Designing a nanobody against an HTH tetR-type domain-containing protein

The target is an HTH tetR-type domain-containing protein from Alphaproteobacteria.

Target sequence: MMRNTKVKIASAANQLFSQRGFAEPGVEAIRKAADVSIRTLYKHFPSREDMVVGALAFRHFEYLAHLRDGMPSEPGERAIIHFFDRVGDWMAHTAVRGCLFVQAVASHPDSVAIQREVQRNKQEVRLEIASRLPADRQSLLTSLFLLHEGTTAAATSLGSKDACTHAVQVVRHLFATASDQSTDTGNSQSKSAVGKS

Starting nanobody, numbered sequentially rather than by an antibody scheme: QVQLVESGGGVVQAGGSLRLSCAASGSGFIPSIMAWYRQAPGNVRRLVAAISTRGDKTNYEDSVRGRFTISRDNAENTVSLQMNSLKPEDTAIYYCNVLVFSLITGRASNSWGQGTQVTVSS

Predicted complex (target, then binder):
């Protein structure tokens, strides 16, 4: 049940862009999909660019909720595998045509507002991965983020199931072979401060 | 702005029960995943239980599974934690957490309550 007109518009725009891409739907198509007056539409989103940003922000909210659904309470390999299982499910059922954020940037190369929104969304995906990593495994973050980007990009060509299966295999390999960054915290039993010259 | 208010904490004997409640109030937000965390003295805040947006999926820390039950009432934007068979190890400050979409900022964020103390005496 939609209880807020701004959310109703953002959700409808998200669905429309997901179905048709960004090249063809204009403001009238968005108005019609949202089932609002043109005056109401512009009251909440003064430009088509604002409508795209709103759609992306709402999409990102849905993605964050999806990624967290069933998240294990302990950080580690199991939590990261769960993350990639959720990514695979998203690509199979919601982002069937590929990542909407990548499409938005590609379609609006001169839009600073759209580029900032997508950058913020990707930074937040990095934070989601980081939150699932133990403190001594944070060095895996960039590799896992690149794996996320590659998995979502490859889902349309490999199929979402195959892309996810291979991503999970890479995750297992990274955890099995990653050198534990030796921190001295566990072994900083002070050897005597040797008085030296 | 979303405000989260926890209630239902207190002191209870081992083996007893408590029910925590958290009400999300304010305007201009859509709640999503709701959760309870706890922080024992000298420890980091840890997830205890989480419940999906529609309430159809739950997740629990292993040490509370079978003893604690999370539930939510979406009409009142509340999340509850029924805590049975309480142990001294359950003593902590309990915090509710809600992932929200702010209609004001147009962004997702985590909202946290102020916490409610649960003390289980042996």

All structures and binding effects described here are computed predictions, not laboratory measurements.

Candidate 1. In the binder's CDR3, R107 rests against the target's R120, one positive charge beside another. Is the replacement R107->Q worth making? Result: Probably not; binding is predicted to fall sharply, and the starting design remains the parent, meaning the best design so far. No reliable pose emerges, but arginine apparently contributes more than any repulsion costs.

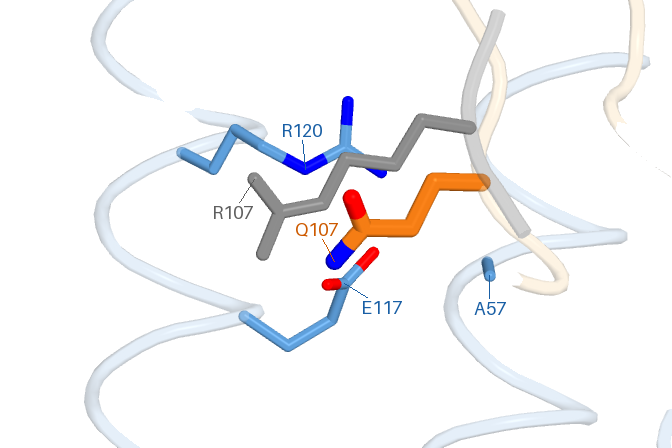
R107->Q near target A57, E117 and R120, with the old side chain in gray, the new one in orange and target residues in blue. These views use one predicted model apiece and draw its polar contacts as dashes; the description keeps to bonds found in a majority of the models.

Candidate 2. The binder's L99, in CDR3, nestles against F61, L64, A65 and R68 on a target helix. Is L99->Y predicted to strengthen or weaken binding? Result: It is predicted to weaken it greatly, so leucine stays. The binder cannot be placed with confidence, perhaps because tyrosine's bulky ring and polar hydroxyl suit this largely nonpolar patch poorly.

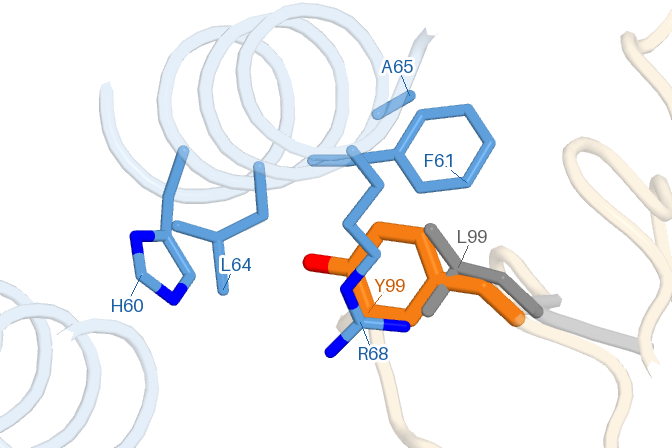
L99->Y with target H60, F61, L64, A65 and R68.

Candidate 3. R107->D reverses the charge of the CDR3 residue lying against the target's R120. How does this candidate compare with the parent in predicted affinity? Result: It falls far short in the prediction and is set aside. There is no dependable pose to inspect. Aspartate might attract R120 in principle, but arginine's length or positive charge seems to matter more.

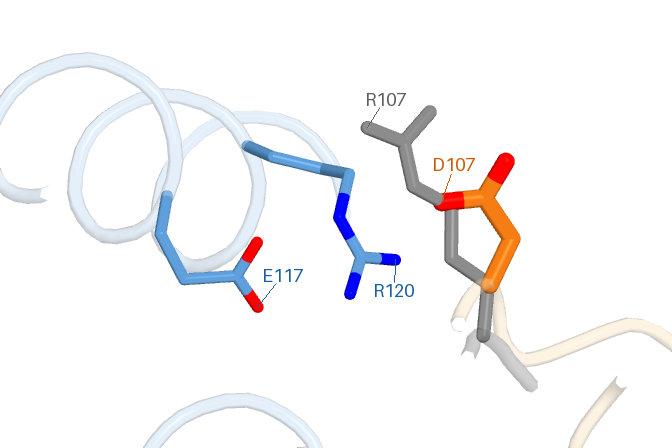
R107->D with target E117 and R120.

Candidate 4. The binder's L103, in CDR3, touches the target's N4 and V7. Should we expect L103->V to leave binding intact, or change it? Result: Change it, for the better, according to the prediction, and this candidate becomes the parent. Valine touches the same residues, so the contacts do not explain the gain. Its shorter, less flexible side chain may simply fit more easily.

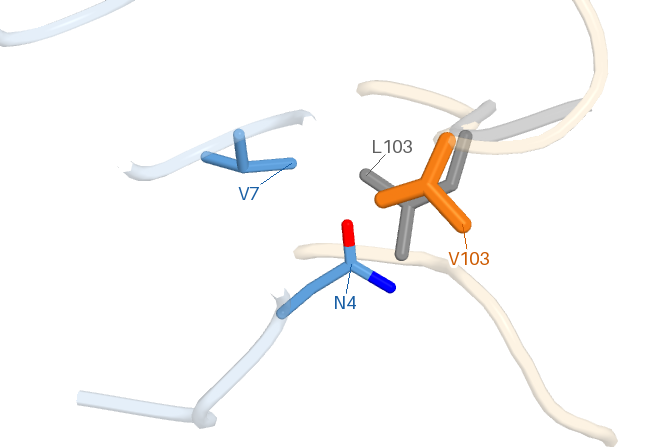
L103->V with target N4 and V7.

Candidate 5. In CDR2, the binder's K57 forms a salt bridge with the target's D69. Would K57->R be expected to give us a better binder? Result: Yes, a better binder is predicted, and R57 joins V103 in the parent. Arginine keeps the bridge and also presses against D69, although it lies near the target's positive R86. Elsewhere, binder D62 gains a salt bridge with target R78. Arginine's broad charged group may engage D69 more fully, and the added bridge may also help.

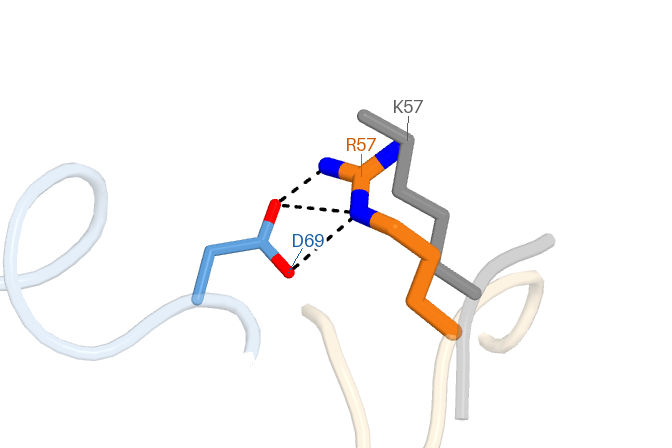
K57->R with target D69.

Candidate 6. R107->N puts a short, neutral amide where the CDR3 arginine meets the target's R120. Relative to the parent, is the modelled binding tighter or looser? Result: Much looser, as modelled, so R107 is kept. The pose is too uncertain to read. Since glutamine, aspartate and asparagine all do badly, this position probably needs a long, positive side chain.

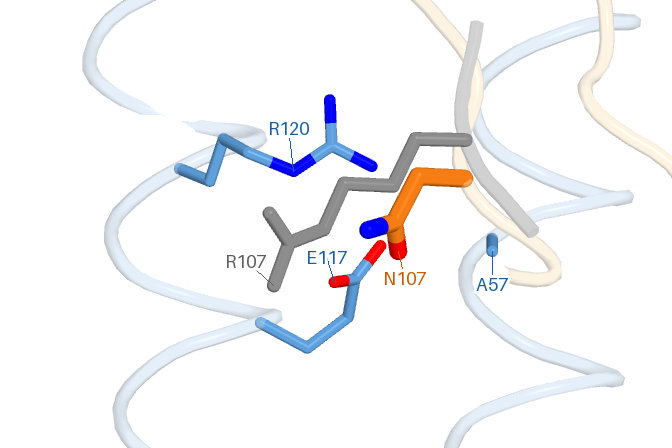
R107->N with target A57, E117 and R120.

Candidate 7. The binder's V100, in CDR3, only grazes the target's F61. Is V100->K worth a try? Result: Probably not; binding is predicted to fall, and valine stays. Lysine also just brushes F61, while the neighbouring binder residue L99 loses its contact with that ring. The replacement may unsettle the loop, which would explain how a residue with so little direct contact can matter.

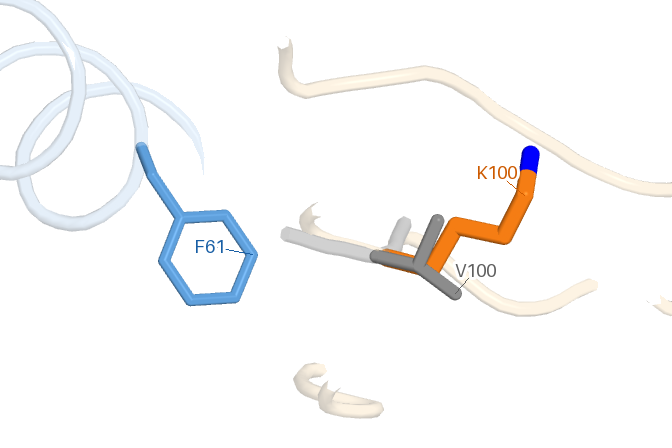
V100->K with target F61.

Candidate 8. The binder's N110, in CDR3, makes a hydrogen bond to the target's R68. Is N110->D predicted to strengthen or weaken binding? Result: It is predicted to strengthen it, and D110 is carried forward with R57 and V103. The hydrogen bond becomes a salt bridge. Aspartate is nearly the same size as asparagine, so it probably adds charge attraction without disturbing the fit.

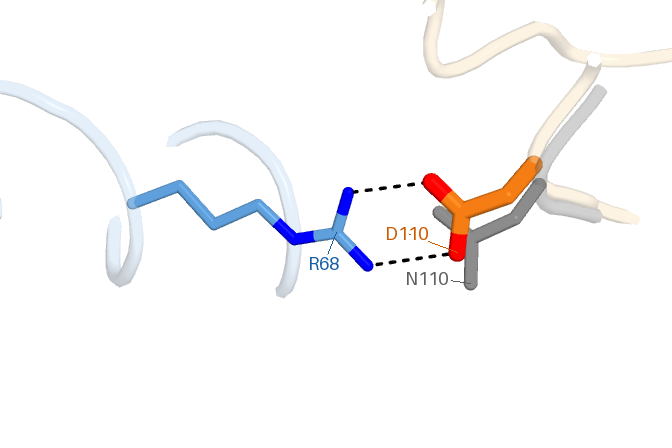
N110->D with target R68.

Candidate 9. In CDR2, the binder's N59 lies against G70 of a target loop and hydrogen-bonds to the backbone of the target's M71. How does N59->L compare with the parent in computed affinity? Result: Its computed affinity falls far short, and the parent stands. Leucine touches G70 and M71, but its side chain cannot make the hydrogen bond. Nonpolar contact appears to be a poor substitute here.

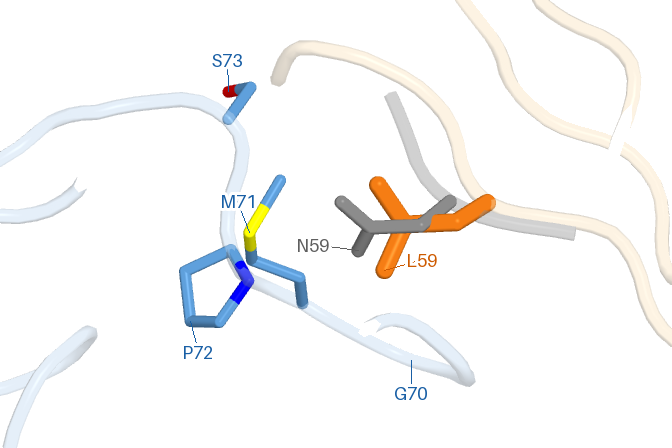
N59->L with target G70, M71, P72 and S73.

Candidate 10. The binder's F101, in CDR3, sits among the target's V7, A57, F58 and F61. Should we expect F101->D to preserve binding, or alter it? Result: Alter it, with a large predicted loss, so phenylalanine remains. No trustworthy pose is found. The likely cause is that a small, charged side chain both leaves this hydrophobic surface uncovered and is costly to bury.

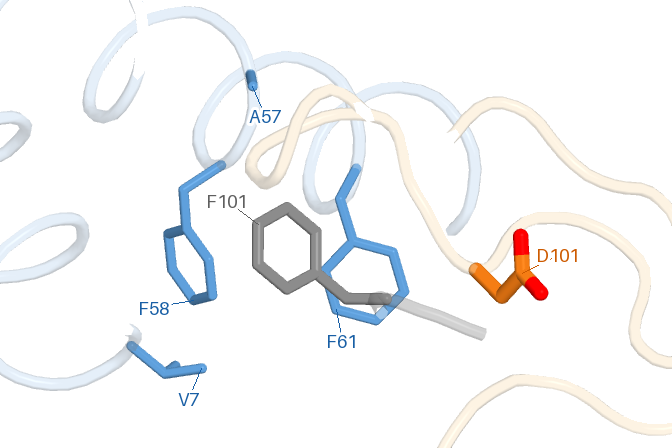
F101->D overlaid on the parent's pose, with target V7, A57, F58 and F61.

Candidate 11. L99->F puts a nonpolar ring where the CDR3 leucine meets the target's F61, L64, A65 and R68. Would we expect a better binder from it? Result: No, a much worse one is predicted, and it is dropped. The binder moves, and F99 now touches the target's R126 and F145 and makes a backbone hydrogen bond with its Q123. Binder R57 no longer rests on target D69, nor binder E61 on target S73. Phenylalanine has no hydroxyl, so the ring itself may be too bulky for the original site.

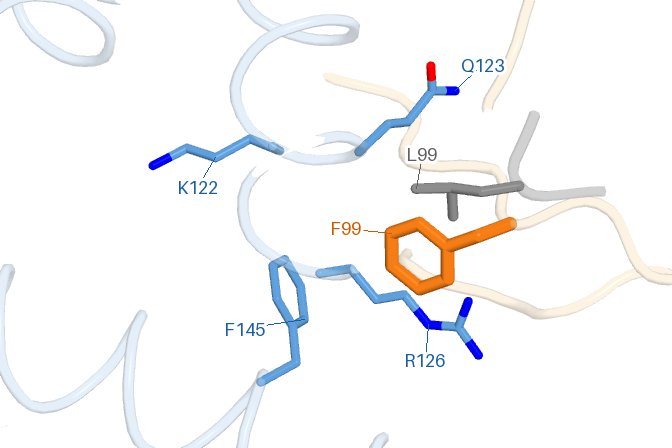
L99->F with target K122, Q123, R126 and F145, the parent overlaid on the candidate's pose.

Candidate 12. N59->F brings an aromatic ring to the CDR2 position that touches target G70 and hydrogen-bonds to the M71 backbone. Is the candidate predicted to bind more tightly or more loosely than the parent? Result: More loosely, by prediction, so N59 is retained. Phenylalanine keeps the G70 contact but, like leucine, loses the hydrogen bond, the probable cause of both setbacks. The contacts do not show why leucine fares worse.

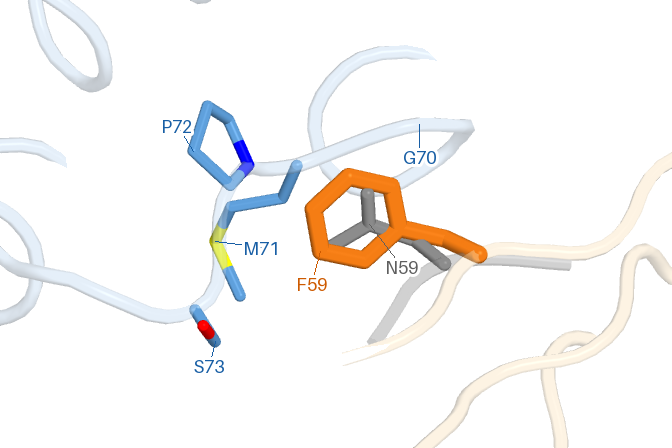
N59->F with target G70, M71, P72 and S73.

Candidate 13. The binder's R57, in CDR2, leans on the target's D69 and forms a salt bridge with it, close to the target's R86. Is R57->E worth making? Result: Probably not; a steep fall in binding is predicted, and arginine stays. The binder settles differently, with E57 against the target's F61. Repulsion from D69 plausibly outweighs any attraction to R86.

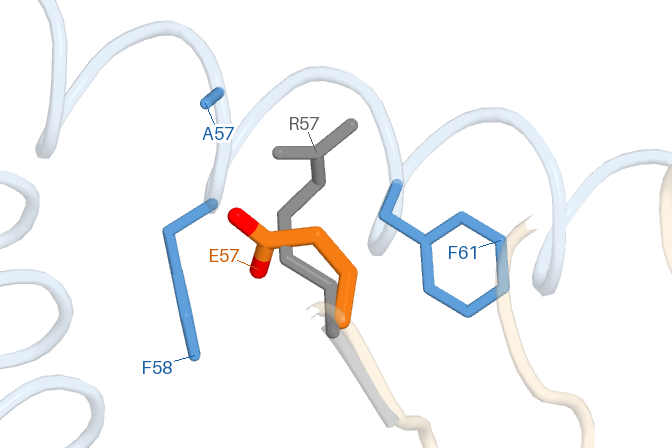
R57->E with target A57, F58 and F61, the parent overlaid on the candidate's pose.

Candidate 14. L99->H offers a small, polar ring in place of the CDR3 leucine that contacts the target's F61, L64, A65 and R68. Is it predicted to strengthen or weaken binding? Result: It is predicted to weaken it severely, leaving the parent unchanged. Histidine reaches the same residues, so contacts alone do not account for the loss. Taken with tyrosine and phenylalanine, it suggests that this site prefers a branched aliphatic side chain to a flat ring.

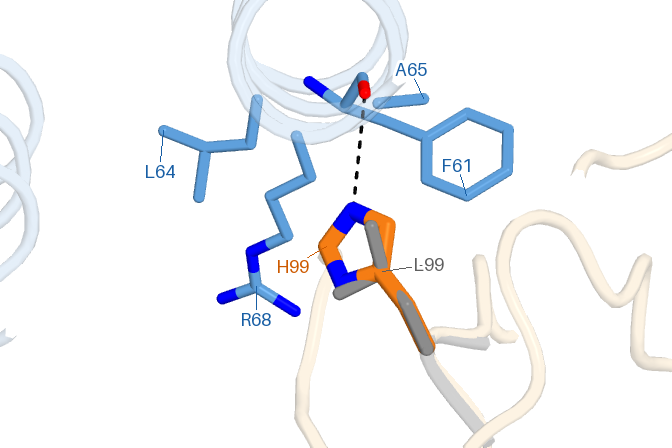
L99->H with target F61, L64, A65 and R68.

Candidate 15. In CDR1, the binder's I30 touches the target's M2, V7 and F61. How does I30->Y compare with the parent in predicted affinity? Result: It is predicted to match the parent closely and is not adopted. On the target, tyrosine touches M2, N4 and V7 and hydrogen-bonds to the backbone of R3 and N4, but gives up F61. The gains and the loss may roughly cancel.

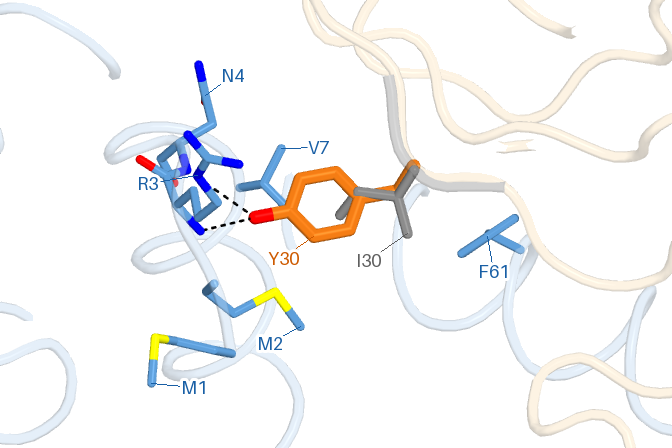
I30->Y with target M1, M2, R3, N4, V7 and F61.

The best design overall is K57->R + L103->V + N110->D. It is predicted to bind far better than the starting nanobody, and its interface is modelled with confidence.

Final sequence: QVQLVESGGGVVQAGGSLRLSCAASGSGFIPSIMAWYRQAPGNVRRLVAAISTRGDRTNYEDSVRGRFTISRDNAENTVSLQMNSLKPEDTAIYYCNVLVFSVITGRASDSWGQGTQVTVSS

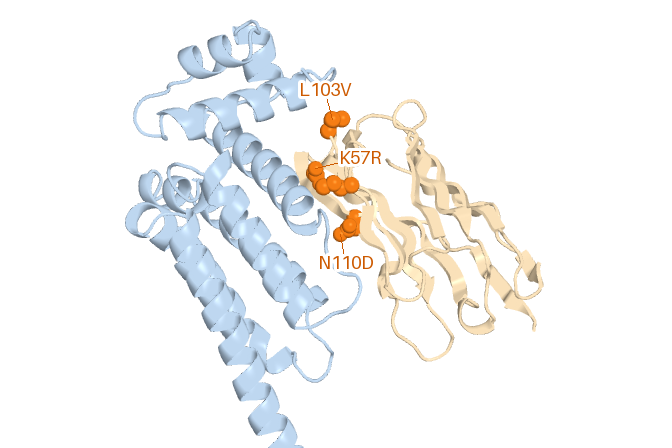
The whole final complex, with the target in pale blue, the binder in pale orange and the side chains changed by K57->R + L103->V + N110->D as orange spheres.

What, then, does this target want from a binder? The predictions favor a hydrophobic centre around the target's F61, with leucine at binder position 99 and phenylalanine at 101. Beside the target's V7, they prefer valine to leucine at binder position 103 and accept isoleucine or tyrosine at 30.

Around that centre, they favor matched polar partners: binder R57 for target D69, binder D110 for target R68, and binder N59 for the backbone of target M71. They also favor keeping binder R107, which in the final design forms a salt bridge with target E117, a possible reason for its value despite the nearby R120.

The replacements they disfavor in the binder are rings at 99, lysine at 100, acidic residues at 57 or 101, nonpolar side chains at 59, and shorter neutral or acidic ones at 107.